The binder covers a helical surface of Calag_0242, an archaeal UPF0147 protein, where an exposed tryptophan and phenylalanine lie among acidic and polar side chains. The binder is a nanobody of 119 residues, and it meets this surface with its three loops, CDR1, CDR2 and CDR3, and with part of its framework. Every structure and binding effect described here is computed, not measured.

Target sequence: MSVQASTEEKLKMAINILTGIINDTAVPRNIRRAAANALTYLRDTKLSAGVKAANAISSLDEISQDPNMPFHARTRIWQVLSMLETIKD

Starting nanobody: QLQLVETGGGLVKPGGSLRLSCVVSGFTFNIGFSAWVRQAPGKELEWVSSIRESTGKTYYEDSVKGRFTISTDNAKNTLYLQMSSLKPEDTAVYYCARIVSIFVIEPYWGQGTQVTVSS

Predicted complex (target, then binder):
Amino acid sequence: MSVQASTEEKLKMAINILTGIINDTAVPRNIRRAAANALTYLRDTKLSAGVKAANAISSLDEISQDPNMPFHARTRIWQVLSMLETIKD
Amino acid sequence: QLQLVETGGGLVKPGGSLRLSCVVSGFTFNIGFSAWVRQAPGKELEWVSSIRESTGKTYYEDSVKGRFTISTDNAKNTLYLQMSSLKPEDTAVYYCARIVSIFVIEPYWGQGTQVTVSS
Repeated sequence: MSVQASTEEKLKMAINILTGIINDTAVPRNIRRAAANALTYLRDTKLSAGVKAANAISSLDEISQDPNMPFHARTRIWQVLSMLETIKD
Repeated sequence: QLQLVETGGGLVKPGGSLRLSCVVSGFTFNIGFSAWVRQAPGKELEWVSSIRESTGKTYYEDSVKGRFTISTDNAKNTLYLQMSSLKPEDTAVYYCARIVSIFVIEPYWGQGTQVTVSS
């Protein structure tokens, strides 16, 4: 199912979702910071798509165990992680 | 089409154990997340545990660590939650939830199974 979206479409979707998290003041600061770090990697024109994805995954996986993550942010982080896992060089 | 059906709930005394099952049909998944989420009466949904399908890495909410174990059996398309040392505060409807791909904006939900921990 996921193999039909282009790498560019996946990156755009991930960026949109992360931007929503960053702007959501109901989300704790440490979680918004991890989303912002991930977004920085996804927008880095010096990185290949696979490296963008790997670095963003690392940032987001660190906070995946945080019990204080609001449920709506958690499902969005899961969506982004699932999406980024399919991006390869 | 993806369908999720939870079973295994019931009434149990404090200190008891239950094993929840969620039978998943439609897709075979190695790239998403599967999770257990619960809702106690009058409270918001609370994430309990999740498993990252591609790696098998498990995640637990602090209050259930050491008591609950999430696992999958891909041959049976089933997600499990083994619950031990149950407490009255674990009383809730438990839902199976699945994030399956970049095309799914919201999680797919089961219908829920009631767990009641009471003397």

Residues are numbered sequentially along each chain, not by an antibody scheme. Each candidate makes one or two substitutions in the incumbent, the best nanobody so far.

Q: In the binder, F33 of CDR1 rests on target W78 and L81, and R52 of CDR2 forms salt bridges with target D61 and E85. Does a candidate with F33→Y and R52→K gain or lose predicted affinity?

A: It loses predicted affinity, and no reliable bound arrangement emerges. Both substitutions look conservative, but tyrosine adds a hydroxyl at a hydrophobic contact and lysine has less reach than arginine. Either could be responsible.

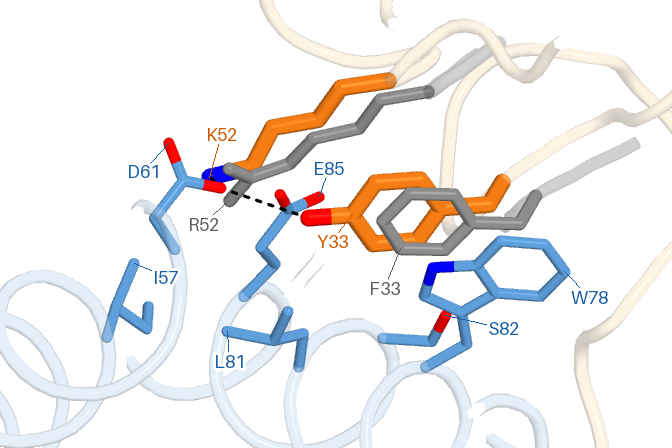
F33→Y and R52→K near target D61, W78, L81 and E85, with old side chains gray, new ones orange and target residues blue. Dashes in these pictures mark polar contacts in a single prediction; the text follows the consensus of the predictions, so the two can differ.

Q: In CDR3, I99 lies against target W78 and Q79, while V104 grazes that glutamine. How should I99→V with V104→T rank against the incumbent?

A: About level in predicted binding, so the starting design stays. V99 keeps the same partners and T104 gains a backbone hydrogen bond to target Q79. Binder I102 and F103 lose touch with target K10 and A5, so gains and losses may cancel.

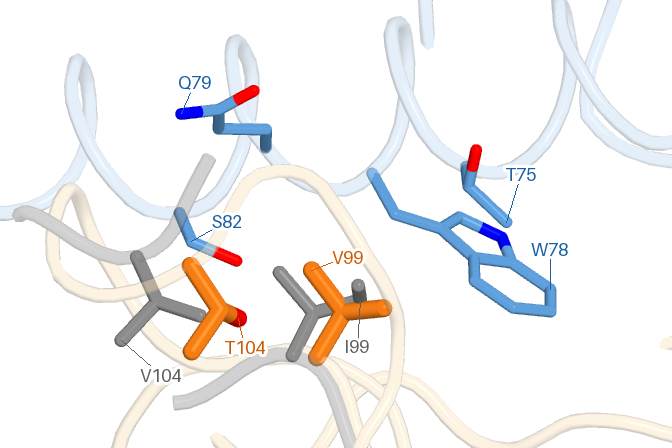
I99→V and V104→T beside target T75, W78, Q79 and S82.

Q: Is R52→Q alone, replacing the arginine that bridges target D61 and E85, expected to increase affinity?

A: No, a decrease is expected, and the binder's placement becomes uncertain. Glutamine can form hydrogen bonds but is shorter and uncharged, which suggests that this acidic patch favors a long, positive side chain.

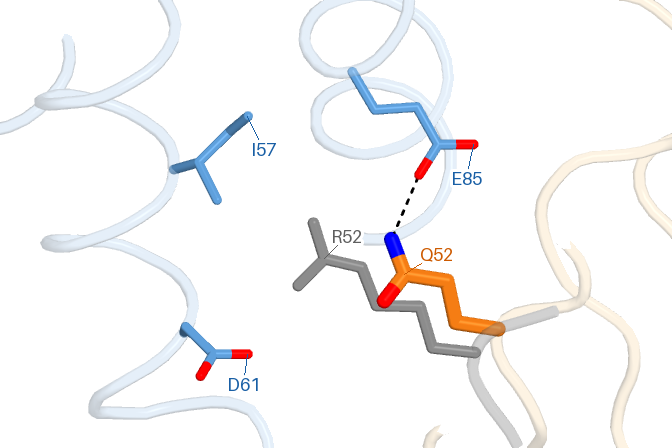
R52→Q with target I57, D61 and E85.

Q: Binder I31 in CDR1 brushes target T86, and I105 in CDR3 brushes target R76 and Q79. Do I31→R and I105→Q raise or lower modelled affinity?

A: Neither: it is roughly conserved, and the incumbent stays. R31 finds no lasting partner, while Q105 makes a backbone hydrogen bond to target R76. These positions seem peripheral enough to accept polar side chains.

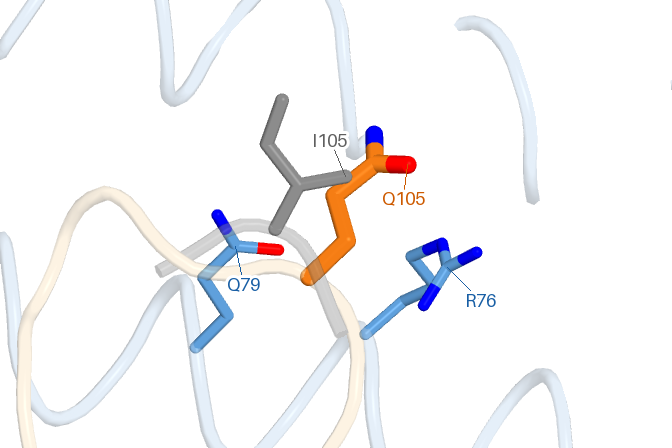
I105→Q next to target R76 and Q79.

Q: I31→Y changes the same light contact with target T86, and P107→A replaces a CDR3 proline that sits on target T75. Where should this candidate rank?

A: Below the incumbent in predicted binding, with no dependable pose to inspect. Losing proline may loosen the loop, or tyrosine may fit poorly, and the pair cannot separate these possibilities.

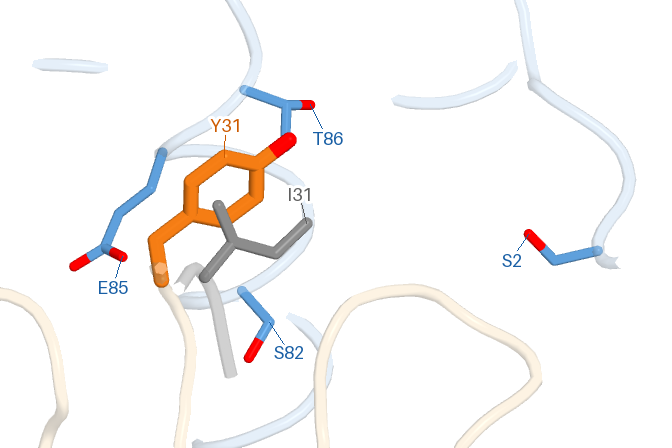
I31→Y among target S2, S82, E85 and T86.

Q: In CDR2, S54 hydrogen-bonds to target E85, and T55 has no consistent partner. Are S54→I and T55→S expected to increase affinity?

A: Yes, an increase is expected, and this candidate becomes the incumbent. I54 lies against target E85 and T86, while S55 takes over the hydrogen bond to the glutamate. The loop appears to add packing without giving up its polar contact. Elsewhere, binder W47 and Y60 gain contact with target Q65, and binder S50 leaves target W78.

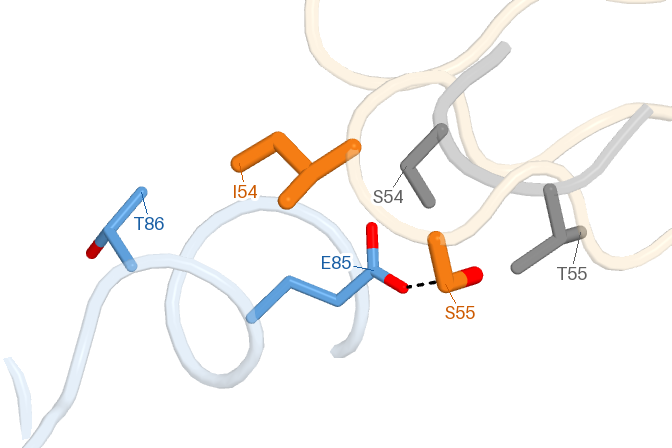
S54→I and T55→S beside target E85 and T86.

Q: Binder F33 touches target W78 and L81, and the new I54 touches target E85 and T86. Is predicted affinity gained or lost with F33→Y and I54→T?

A: It is lost, even though Y33 adds a hydrogen bond to target W78 and T54 adds one to target E85. The isoleucine's packing disappears, along with the bond from binder S55. New hydrogen bonds may not repay such losses, since polar groups must shed water to make them.

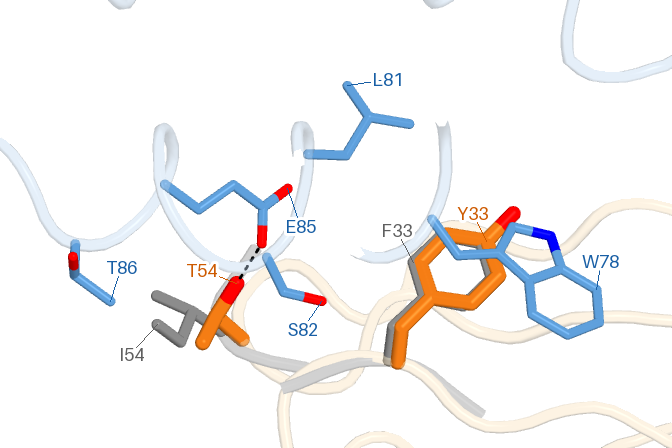
F33→Y and I54→T with target W78, L81, E85 and T86.

Q: Y59 in CDR2 hydrogen-bonds to target D61 and lies across it and target S64 and Q65. How should Y59→G rank?

A: About level in the prediction, so the tyrosine is kept. G59 only skims target Q65. Contacts shift elsewhere, with binder L45 reaching target F71 and binder F33 leaving target L81, but they do not explain why removing a whole ring costs so little.

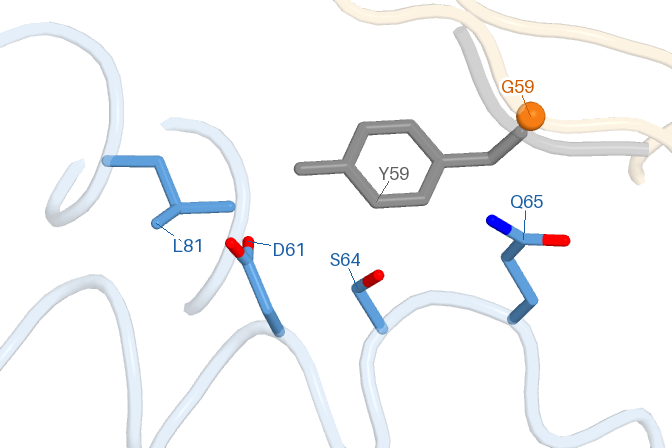
Y59→G near target D61, S64, Q65 and L81.

Q: Binder R52 pairs with target D61 and E85, and binder S55 hydrogen-bonds to the latter. Should R52→E with S55→K increase affinity?

A: No, a large decrease is expected, and the complex has no trustworthy pose. A glutamate facing the target's carboxylates probably causes repulsion, which a lysine farther along the loop does not appear to offset.

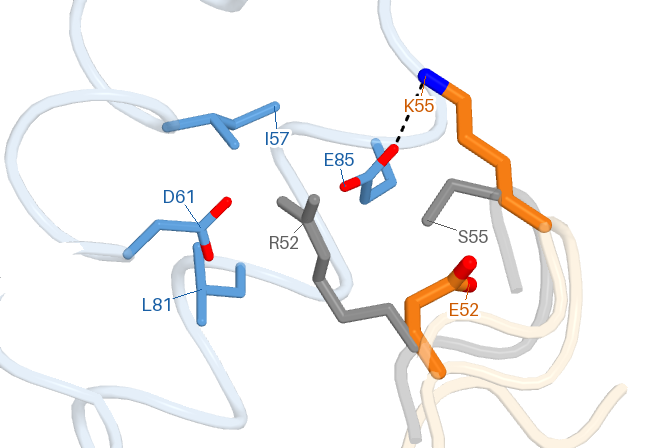
R52→E and S55→K with target I57, D61, L81 and E85.

Q: R52→N replaces the same salt-bridging arginine, and K57→E changes a CDR2 lysine that now only grazes target D61. Does modelled affinity rise or fall?

A: It falls steeply, and the binder cannot be placed with confidence. The candidate removes positive charges and adds a negative one opposite an acidic patch, so an electrostatic mismatch is the likely cause.

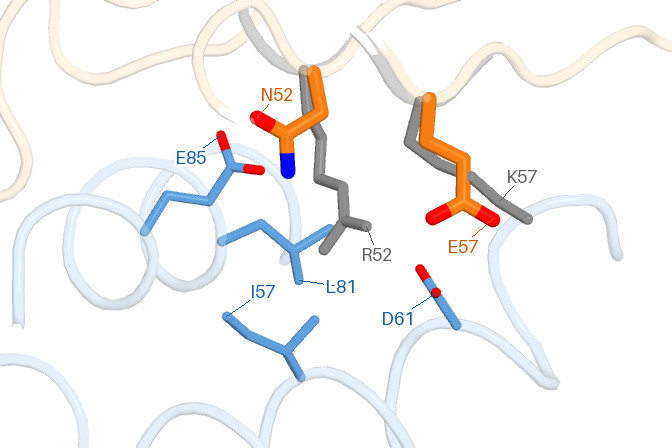
R52→N and K57→E, laid onto the earlier design's pose, near target I57, D61, L81 and E85.

Q: F33→W enlarges the ring on target W78 and L81, and I54→R replaces the side chain on target E85 and T86. Where does the pair rank against the incumbent?

A: Below it in predicted binding. W33 also reaches target S82, but R54 gives up target T86 and lies against target E85 without forming a salt bridge. Binder S55 loses its hydrogen bond too. A disturbed CDR2 may be the cost, though the bigger ring could contribute.

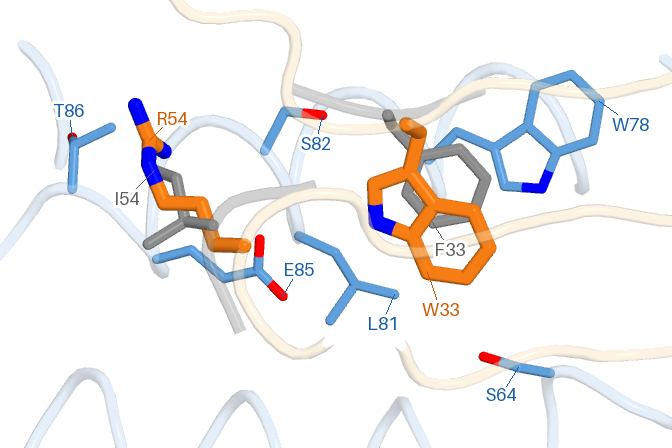
F33→W and I54→R among target W78, L81, S82, E85 and T86.

Q: G32 in CDR1 makes only glancing contact with target S82 and E85. Is G32→Y expected to increase affinity?

A: Yes, a large increase is expected, and the substitution is carried forward. Y32 settles onto target S82 and T86, whose small side chains plausibly leave room for a ring to cover surface that glycine cannot. Binder S101 also gains a backbone hydrogen bond to target Q79, while binder F33 lets go of target L81.

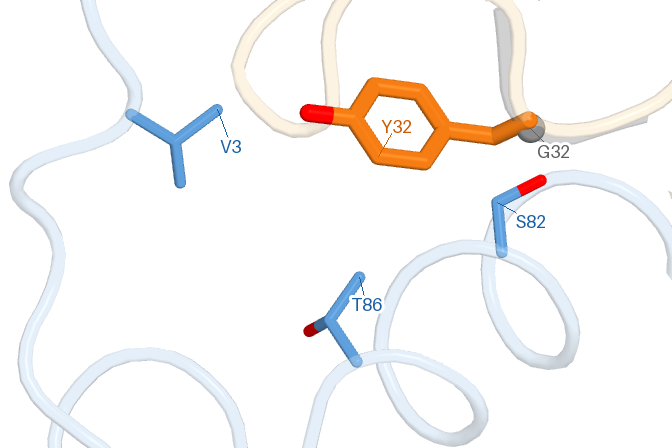
G32→Y beside target V3, S82 and T86.

Q: In CDR3, I99 contacts target W78 and Q79, and I102 contacts target K10 and M83, with a backbone hydrogen bond to target Q79. Do I99→V and I102→G gain or lose predicted affinity?

A: They lose a great deal. Both new residues make only faint contact, and binder S101 loses its bond to target Q79. Reduced hydrophobic packing is the likely reason. The earlier tolerance of V99 points toward the glycine, although that result comes from a different background.

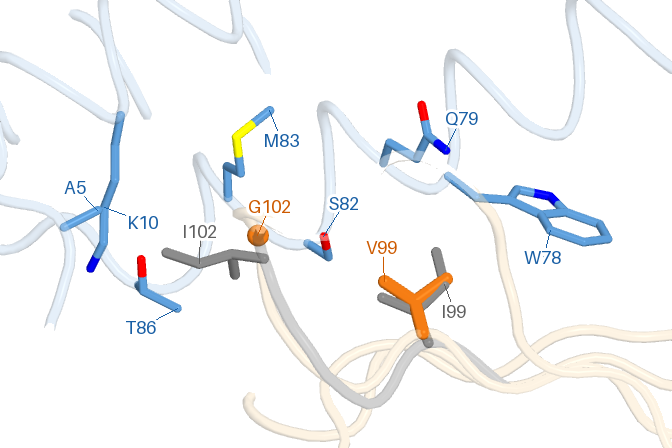
I99→V and I102→G with target K10, W78, Q79, S82 and M83.

Q: A35 in CDR1 sits against target W78, and binder R52 still bridges target D61 and E85. How should A35→F with R52→K rank?

A: Far below the incumbent in predicted binding. F35 still touches the tryptophan and K52 keeps the salt bridges, but binder I54, S55 and P107 lose contacts with target T86, E85 and T75, respectively. A bulky ring may wedge the surfaces apart, though lysine, never tried alone, may share the blame.

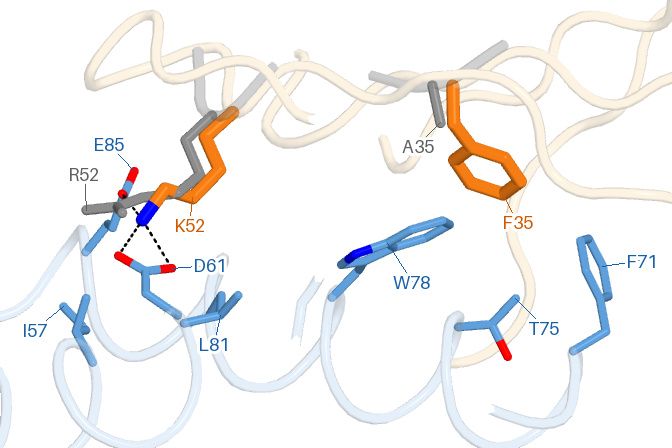
A35→F and R52→K near target D61, T75, W78 and E85.

Q: S101 and V104 in CDR3 both make backbone hydrogen bonds to target Q79. Are S101→D and V104→G expected to increase affinity?

A: Yes, an increase is expected, and both join the incumbent. D101 keeps its backbone bond, while G104 hardly meets the glutamine. Between them, binder F103 gains target E9 and K10, and binder I102 trades target M83 for S82. The benefit may come from reseating the loop, and neither substitution can claim it alone.

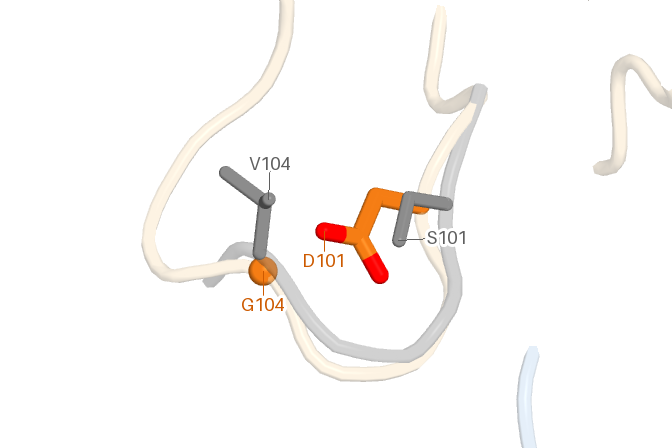
S101→D and V104→G, with no target residue close enough to be drawn.

Q: Binder I54 rests on target E85 and T86, and binder S55 holds that glutamate through backbone and side-chain hydrogen bonds. Does restoring the starting residues, with I54→S and S55→T, raise or lower modelled affinity?

A: It lowers it. S54 hydrogen-bonds to target E85, but the packing is gone and T55 has no stable contact. The isoleucine and serine pairing therefore seems to keep its value after the changes in the other loops.

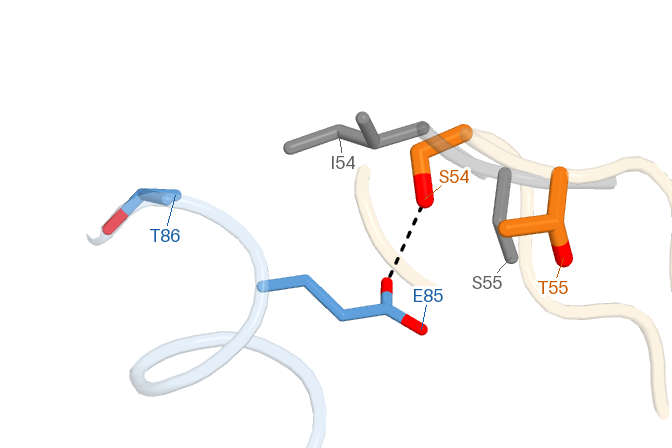
I54→S and S55→T next to target E85 and T86.

Q: S55→G removes a hydroxyl bonded to target E85, and I102→W replaces the CDR3 residue touching target K10, Q79 and S82. Where should this candidate rank?

A: Far below the incumbent in the prediction. G55 retains only the backbone bond. W102 spreads over target K10, M83 and T86, but binder D101 loses target Q79 and binder F103 loses target E9 and K10. The large ring may displace its neighbors, and the missing hydroxyl may add to the damage.

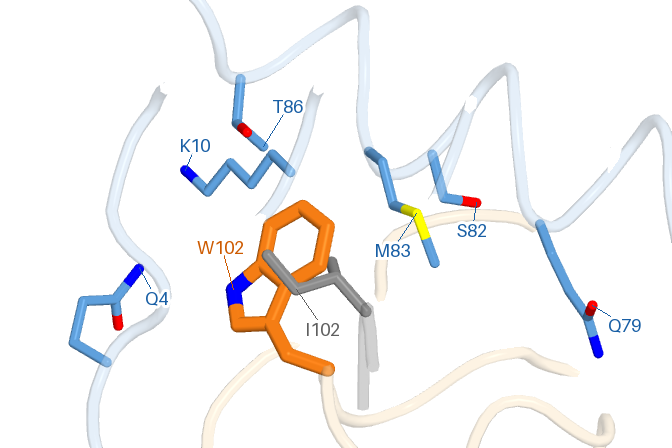
I102→W among target K10, Q79, S82, M83 and T86.

Q: F103 in CDR3 lies on target E9, K10 and M13. Is F103→E expected to increase affinity?

A: No, a decrease is expected. E103 touches target V3 instead, and binder D101 and I102 lose their backbone bonds to target Q79. A new salt bridge from binder E106 to target R76 does not make up the difference. The ring probably steadies the loop by covering methionine and the hydrocarbon stems of the charged residues.

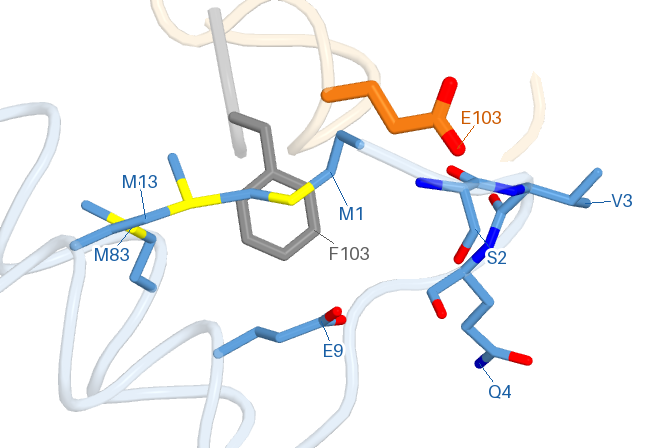
F103→E near target V3, E9, M13 and M83.

The best design overall carries G32→Y, S54→I, T55→S, S101→D and V104→G. It is predicted to bind far better than the starting nanobody, and its interface is modelled with confidence.

Final nanobody: QLQLVETGGGLVKPGGSLRLSCVVSGFTFNIYFSAWVRQAPGKELEWVSSIREISGKTYYEDSVKGRFTISTDNAKNTLYLQMSSLKPEDTAVYYCARIVDIFGIEPYWGQGTQVTVSS

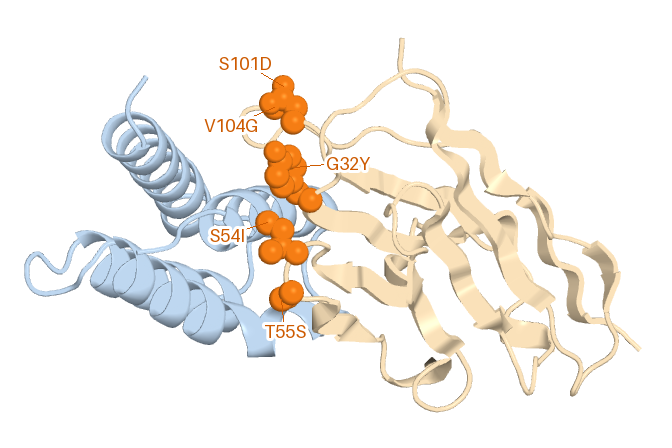
The whole final complex, with the target pale blue, the binder pale orange and side chains that differ from the start shown as orange spheres.

For this target, the predictions favor a binder that pairs a positive charge with well-fitted hydrophobic packing. Target D61 and E85 are best served by arginine at binder position 52. Every candidate that replaces it fares worse, although only glutamine is tested alone. Around target S82, E85 and T86, the preferred binder residues are tyrosine at 32, the clearest single gain, and a nonpolar isoleucine at 54 together with a hydrogen-bonding serine at 55.

In CDR3, the predictions favor a medium-sized hydrophobic residue at 102 and an aromatic ring at 103, with backbone hydrogen bonds to target Q79 and the combination of D101 and G104. Binder F33, A35, W47, I99 and P107 surround target W78. Framework V37, L45, W47 and W109 cover target F71, though no candidate tests their importance.

The predictions argue against neutral or acidic replacements for binder R52 and against trading binder F103 for an acid. With less certainty, because the substitutions come in pairs, they also discourage extra bulk at binder positions 33 and 35, and either glycine or tryptophan at 102.